# Swapping side chains on a minibinder for a two-component transcriptional regulator

The binder covered an arginine-rich surface of a two-component transcriptional regulator from Pseudomonadota: a helix with exposed valine and leucine side chains, plus neighbouring strands and loops. All structures here were computed, and every effect on binding reflects a prediction model's assessment of the interface rather than a measurement.

Target sequence: MDTLTLDPSSHRVTVDGEALEMGPTEFRLLHFFMTHPERVYSRSQLLDRVWGRNTYVEERTVDVHILRLRKVLAPSGCDRFVQTVRGAGYRFSLQA

Starting binder, 63 residues: SREELNADVEEFFERLEKHPRVRRRARRAQRRFRRLRRGGENLNDVFDELSELWEIVNEDEAQ

Predicted complex (target, then binder):
Amino acid sequence: MDTLTLDPSSHRVTVDGEALEMGPTEFRLLHFFMTHPERVYSRSQLLDRVWGRNTYVEERTVDVHILRLRKVLAPSGCDRFVQTVRGAGYRFSLQA
Amino acid sequence: SREELNADVEEFFERLEKHPRVRRRARRAQRRFRRLRRGGENLNDVFDELSELWEIVNEDEAQ
């Protein structure tokens, strides 16, 4: 059973007690997803919520950071929680 | 930078291409990525396809 945890105060991410290292953007993306599970967010919504309003960043940036996040999570299998909803955006679900 | 983002995407495609089950789809999506990025066109469908292939490979590796 894989237990993914994120501690906002210490900025630590663990799976079954083992620390995962990730960049600050991947951490913020994961934090947003874990505090807003089960809902589909478009690329523009994720830009606004994770990168901030008035950021001149391409939607492709979201896609690349999703891939980077999945890469960090993949050894544990927790990348399965980051889900693509084709044509709509991305969803995070621990119920997968 | 854009160059760093593109290099990451190419690395993901290269990993997928090592897996016979998805190799053909991965190469096709990679060619679309290269073509569409040069034209500045929307890449959402390419990234959707990449994500689907990633799920397939990770299921195989997880046994």

Each variant was compared with the parent sequence, meaning the best design up to that point. Swapped residues always belong to the binder, and their contact partners to the target.

## Variant 1: Phe12Glu, Glu49Ala, Leu50Trp, Asn58His

Phe12 in helix 1 lay against target Leu67 and Lys71. In helix 3, Glu49 paired with Arg86, Leu50 touched Leu67, and Asn58 hydrogen-bonded to Asp79. Replacing all four was predicted to diminish binding. The model could not place this binder reliably, perhaps because a charge and a bulky ring disturbed the hydrophobic packing around Leu67.

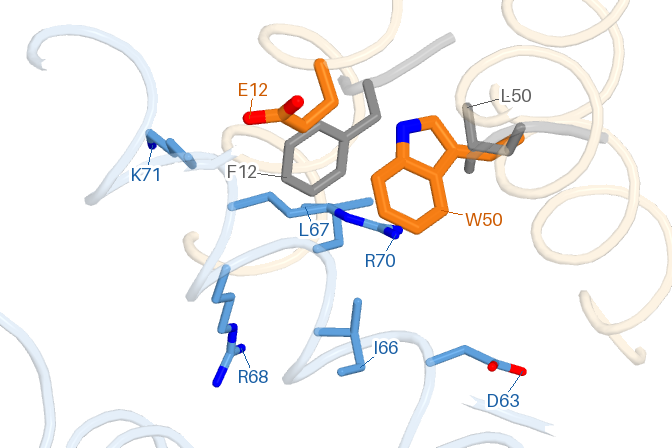
Phe12Glu and Leu50Trp near target Leu67 and Lys71, with old side chains gray, new ones orange and target residues blue. In every panel, a dashed line is a polar contact in that particular model; the description keeps to bonds found in a majority of the models.

## Variant 2: Phe47Met, Trp54Tyr

In helix 3, Phe47 covered target Asp63 and Val64, while Trp54 leaned on Arg70 and Lys71. Predicted binding was essentially unchanged, so the parent sequence stayed. Met47 retained only Asp63 and Tyr54 shifted to Leu67, suggesting that neither original ring was indispensable.

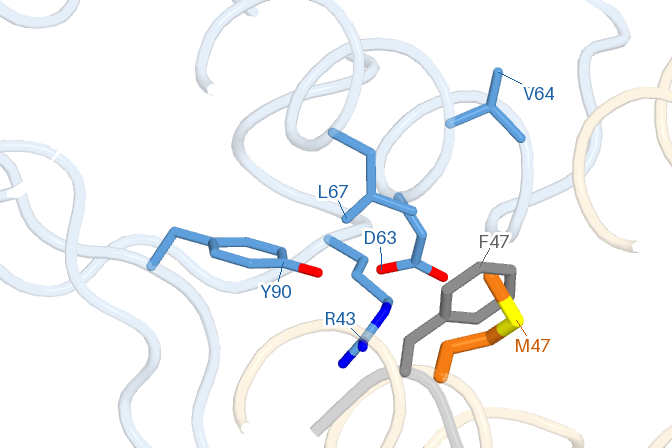
Phe47Met beside target Asp63 and Val64.

## Variant 3: Phe47Val, Asp48Asn

Phe47 was swapped again, now with Asp48, which salt-bridged target Arg43, touched Arg86 and hydrogen-bonded to the Gly87 backbone. The pair underperformed in silico and gave no dependable pose. Asparagine cannot form that salt bridge, a plausible cost, though valine's poor helix propensity may also have mattered.

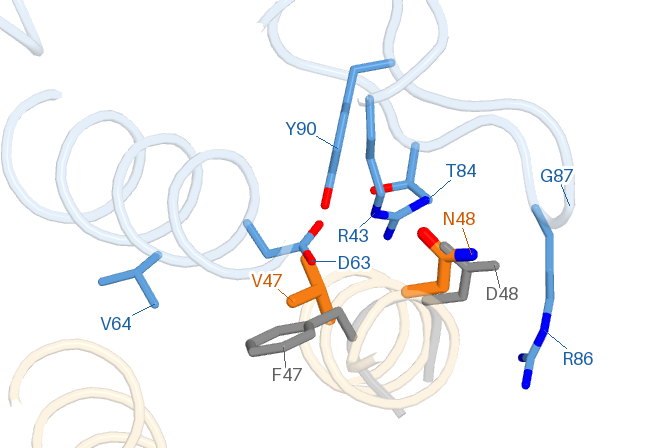
Phe47Val and Asp48Asn laid onto the parent sequence's pose, near target Arg43, Asp63 and Arg86.

## Variant 4: Ser51Gln, Trp54Ala

Ser51, midway along helix 3, hydrogen-bonded to target Arg70 and touched Thr84. One turn on, Trp54 rested against Arg70 and Lys71. These swaps were predicted to boost binding greatly, and both were carried forward.

Gln51 reached Ile66, Leu67, Thr84 and Tyr90, hydrogen-bonding to Tyr90 and the Asp63 backbone. Ala54 only grazed Leu67, and binder Glu11 lost its bridge to Lys71. Glutamine's length probably let it fill a recess between helix and strands while satisfying polar groups there, although removing the tryptophan may have helped too.

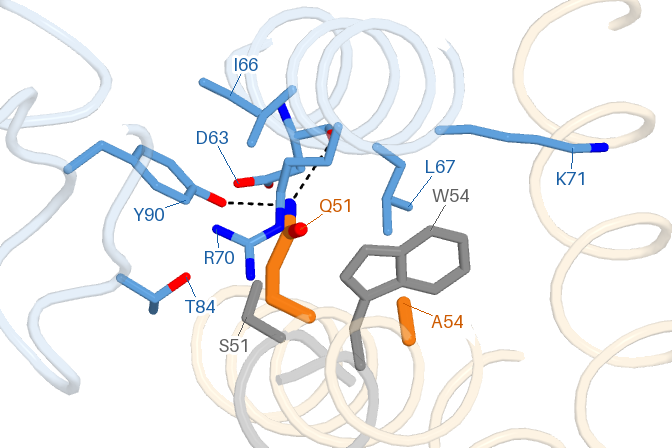
Ser51Gln and Trp54Ala among target Asp63, Leu67, Arg70 and Tyr90.

## Variant 5: Arg2Glu

Arg2, at the start of helix 1, formed a salt bridge with target Glu58. With this charge reversed, the variant underperformed badly in silico, and its placement became uncertain. Repulsion from Glu58 was the likely cause: even an arginine-rich surface has acidic spots.

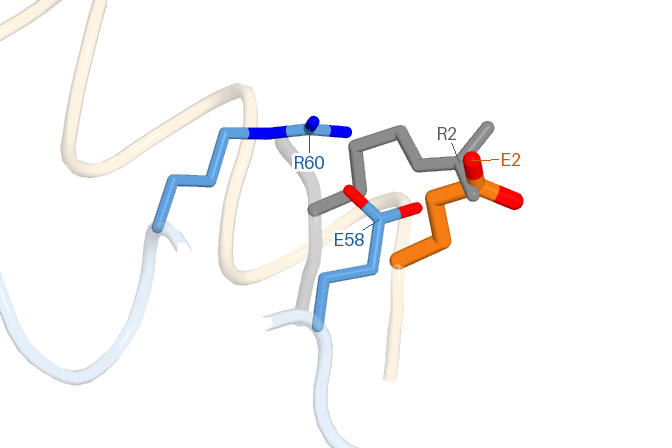
Arg2Glu beside target Glu58 and Arg60.

## Variant 6: Asp8Glu, Asp48Gly, Glu49Pro, Gln51Arg

Asp8, Asp48 and Glu49 paired with target Arg68, Arg43 and Arg86 respectively, and Gln51 occupied the recess by Tyr90. The combination was predicted to diminish binding sharply. No trustworthy pose emerged, but glycine followed by proline could have broken helix 3, and Arg51 would have brought positive charge near target Arg70.

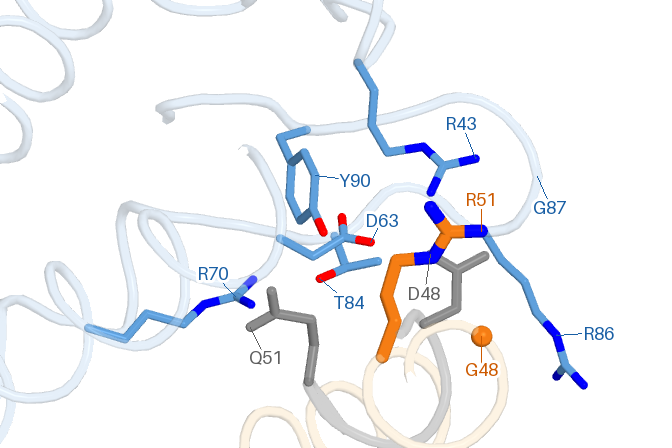
Gln51Arg and Asp48Gly with target Arg43, Arg70, Arg86 and Tyr90.

## Variant 7: Phe12Leu, Arg37Trp, Asn44Glu, Asn58Leu

Phe12 touched target Leu67, Asn44 hydrogen-bonded to Arg43, and Asn58 now sat against Ala74. Arg37 in helix 2 had no steady partner. In silico, this variant underperformed by a wide margin. The complex was too uncertain for contacts to explain why.

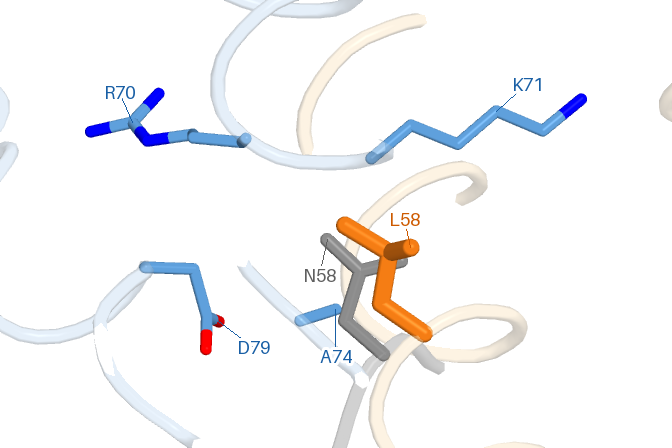
Asn58Leu near target Ala74 and Asp79.

## Variant 8: Gln51Ser, Asn58Ser

Serines replaced Gln51, which linked target Asp63 and Tyr90, and Asn58, next to Ala74. Binding was predicted to diminish. Ser51 touched only Thr84, while Ser58 hydrogen-bonded to Asp79 and binder Glu55 picked up Arg70 and Thr84. Those gains apparently did not make up for vacating the recess.

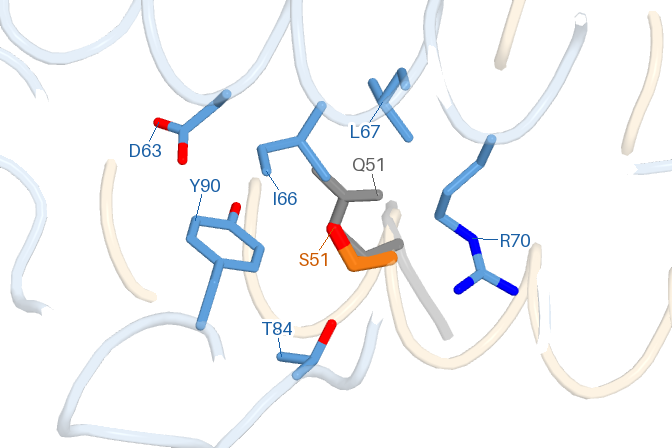
Gln51Ser with target Asp63, Thr84 and Tyr90.

## Variant 9: Asn6Asp, Phe12Trp, Phe47Gly, Asn58Met

Asn6 in helix 1 had no steady contact at this stage. Phe12 met target Leu67, Phe47 lay over Arg60 and Asp63, and Asn58 touched Ala74. The variant outperformed the parent sequence in silico and replaced it.

Asp6 salt-bridged Arg60, Trp12 stayed on Leu67, and Gly47 made little contact. Met58 stretched across Arg70, Lys71 and Ala74, and binder Gln51 gained a hydrogen bond to Arg70. The new charge pair and methionine's fit against the aliphatic stems of basic residues were plausible contributors, but no swap was tested alone.

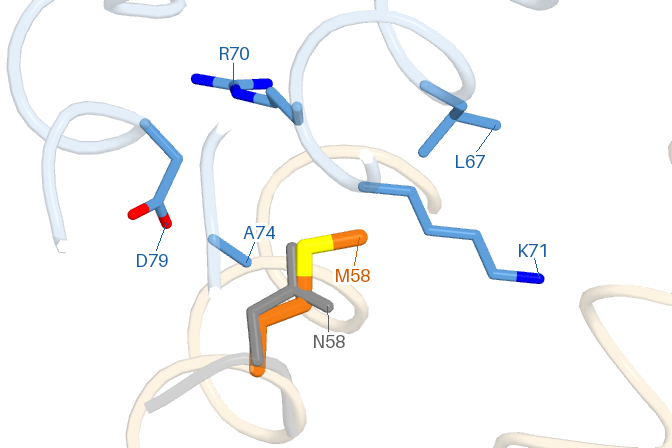
Asn58Met alongside target Arg70, Lys71 and Ala74.

## Variant 10: Phe33Tyr

From helix 2, Phe33 just brushed target Arg60. Adding a hydroxyl was predicted to boost binding, and the swap joined the parent sequence. Tyr33 hydrogen-bonded to Arg60, probably helping to hold an arginine already paired with binder Asp6.

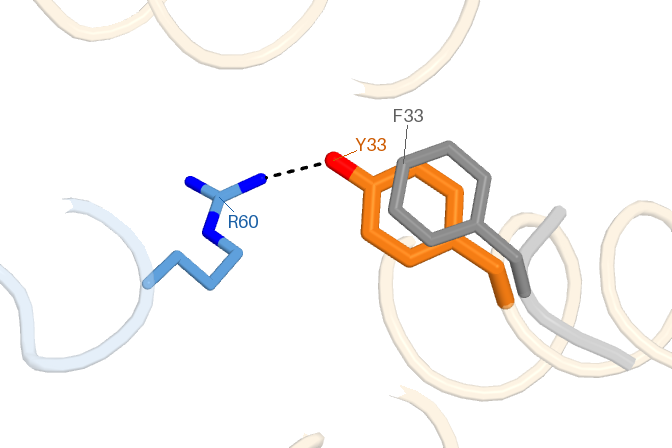
Phe33Tyr next to target Arg60.

## Variant 11: Asp8Leu

Asp8 in helix 1 touched target Val64 and salt-bridged Arg68. Leucine performed about equally in silico and was not kept. It preserved the Val64 contact without the bridge, so that charge pair seemed dispensable.

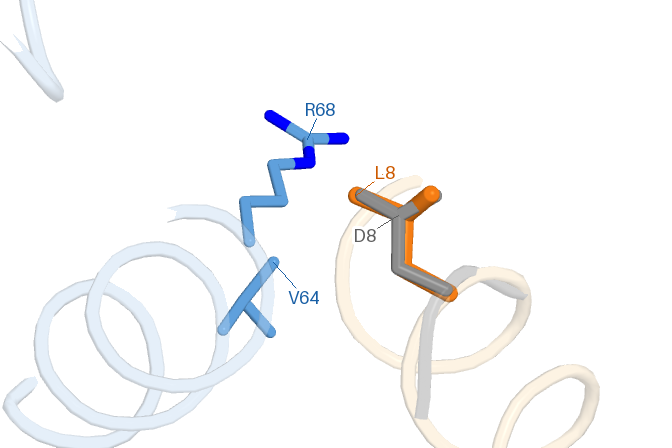
Asp8Leu with target Val64 and Arg68.

## Variant 12: Asn44Asp, Met58Asp

At opposite ends of helix 3, Asn44 hydrogen-bonded to target Arg43 and Glu59, and Met58 covered Arg70, Lys71 and Ala74. The two aspartates were predicted to diminish binding severely.

Asp44 gained salt bridges to Arg43 and Arg60 but sat close to Glu59. Asp58 kept only its Ala74 packing and approached Asp79, while binder Gln51 lost its bond to Arg70. Repulsion and lost packing likely outweighed the new bridges.

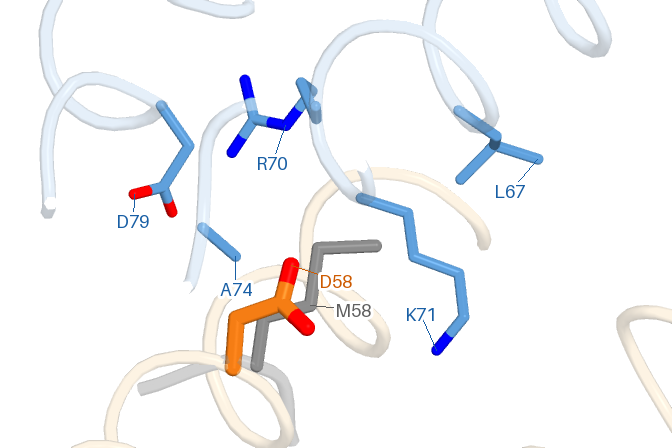
Met58Asp near target Arg70, Lys71, Ala74 and Asp79.

## Variant 13: Trp12Phe, Gln51Ser

Trp12 spanned target Leu67 and Lys71, and Gln51 hydrogen-bonded to Asp63, Arg70 and Tyr90. With both starting residues restored, the design underperformed heavily in silico. Phe12 retained only Leu67. Ser51 still reached Thr84 and Tyr90 but lost the target helix. This echoed variant 8 in suggesting that glutamine's reach mattered, though neither variant isolated it.

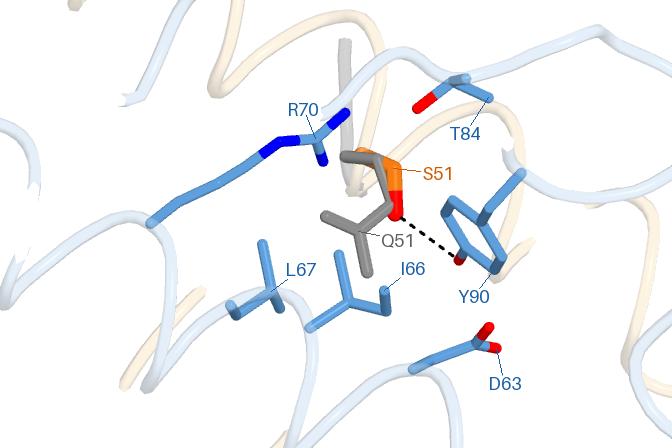
Gln51Ser among target Asp63, Arg70, Thr84 and Tyr90.

## Variant 14: Glu55Trp

Glu55 in helix 3 made only glancing contact with target Arg70. Tryptophan there was predicted to diminish binding. It added packing against Asp79 and Arg80, so the contacts offered no clear explanation, though its bulk may have been awkward at this edge.

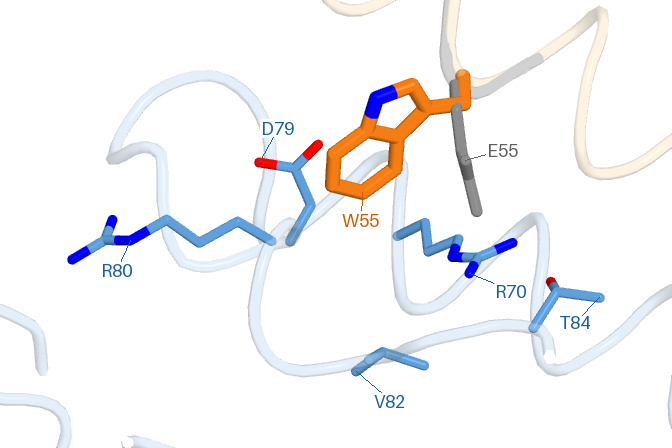
Glu55Trp near target Arg70, Asp79 and Arg80.

## Variant 15: Glu55Gln

The same glutamate beside target Arg70 became its neutral amide. Predicted binding held level, and Glu55 stayed. Gln55 skimmed Arg70, Asp79, Arg80 and Val82, implying that the charge mattered little here.

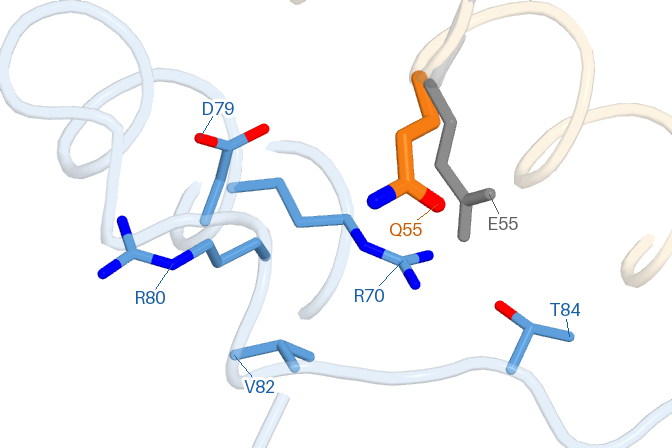
Glu55Gln with target Arg70, Asp79, Arg80 and Val82.

## Variant 16: Arg2Glu, Asp6Asn, Ala54Lys, Glu55Leu

Arg2 and Asp6 bridged to target Glu58 and Arg60 respectively, while Ala54 lightly touched Leu67 and Glu55 grazed Arg70. This set greatly underperformed in silico and could not be positioned with confidence. Arg2Glu had been damaging alone and might have sufficed, so little could be inferred about the others.

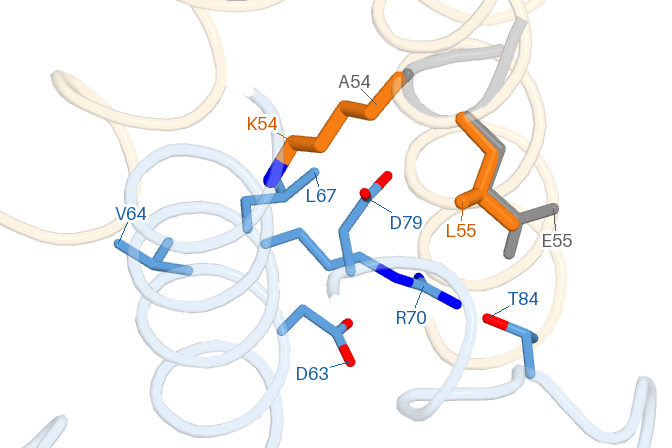
Ala54Lys and Glu55Leu laid onto the parent sequence's pose, near target Leu67 and Arg70.

## Variant 17: Tyr33Leu

Tyr33 supplied helix 2's hydrogen bond to target Arg60. This single swap was predicted to diminish binding steeply. Leu33 made no steady contact, and binder Asp45 lost its backbone hydrogen bond to Arg86. Leucine presumably lacked both the reach and the polar tip to engage Arg60.

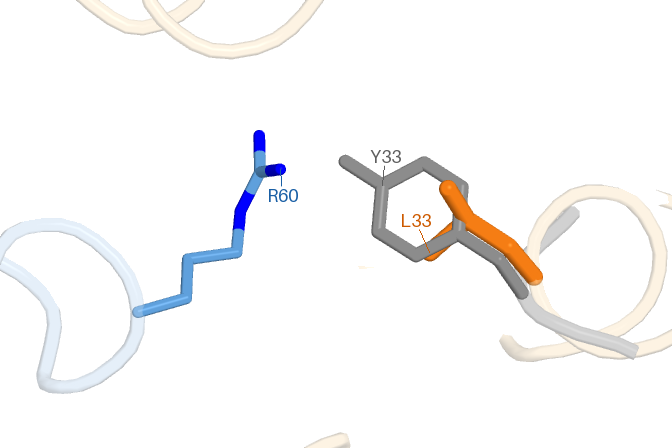
Tyr33Leu beside target Arg60.

## Variant 18: Arg15Pro, Asp45Gly

Arg15 in helix 1 sat near the like-charged target Lys71, and Asp45 in helix 3 held Arg86 through a salt bridge and a backbone hydrogen bond. The variant underperformed drastically in silico, leaving no reliable pose. Any relief from repulsion was probably outweighed by the lost bridge and two helix-destabilizing residues.

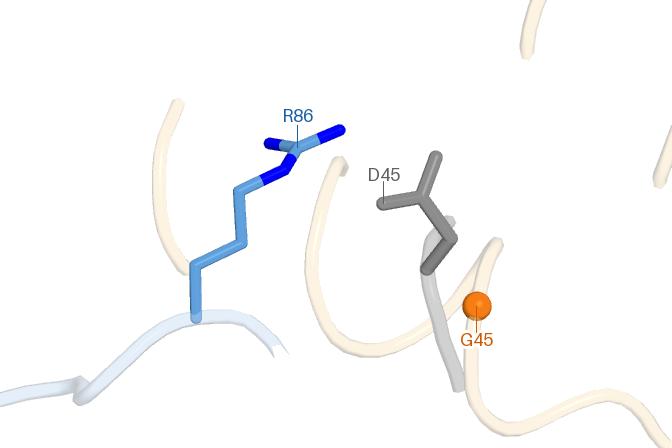
Asp45Gly next to target Arg86.

## The resulting design and what the target favors

The best design was variant 10, carrying Asn6Asp, Phe12Trp, Phe33Tyr, Phe47Gly, Ser51Gln, Trp54Ala and Asn58Met. It far outperformed the starting binder in silico, with a confidently predicted interface.

Final sequence: SREELDADVEEWFERLEKHPRVRRRARRAQRRYRRLRRGGENLNDVGDELQELAEIVMEDEAQ

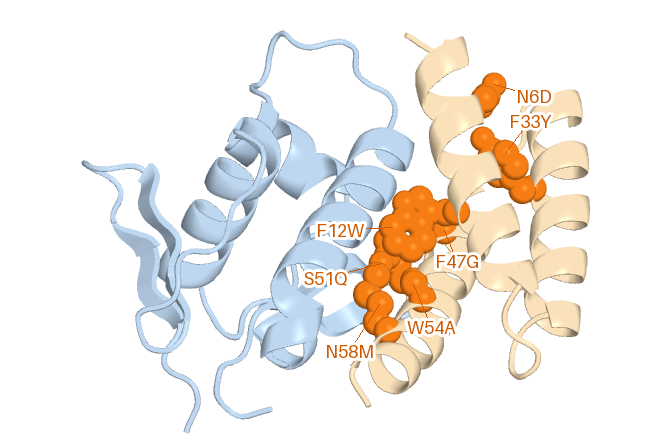
The final complex, with the target pale blue, the binder pale orange and side chains that differ from the start as orange spheres.

The predictions favored glutamine at binder position 51, reaching between the target helix and Tyr90, and tyrosine at 33, hydrogen-bonding to target Arg60. Binder Leu5, Trp12, Leu50 and Met58 supplied hydrophobic cover from target Val64 to Ala74. Acids at binder positions 6, 45, 48, 49 and 52 met target Arg60, Arg43 and Arg86, while position 2 favored arginine opposite target Glu58. Binder positions 8, 47 and 54 accepted some variety.

The predictions argued against acids near target Glu58 and, less directly, Glu59 or Asp79. They also disfavored leucine at binder position 33, tryptophan at 55, and combinations that shortened Gln51, put proline in a helix or removed the acids facing target Arg43 and Arg86.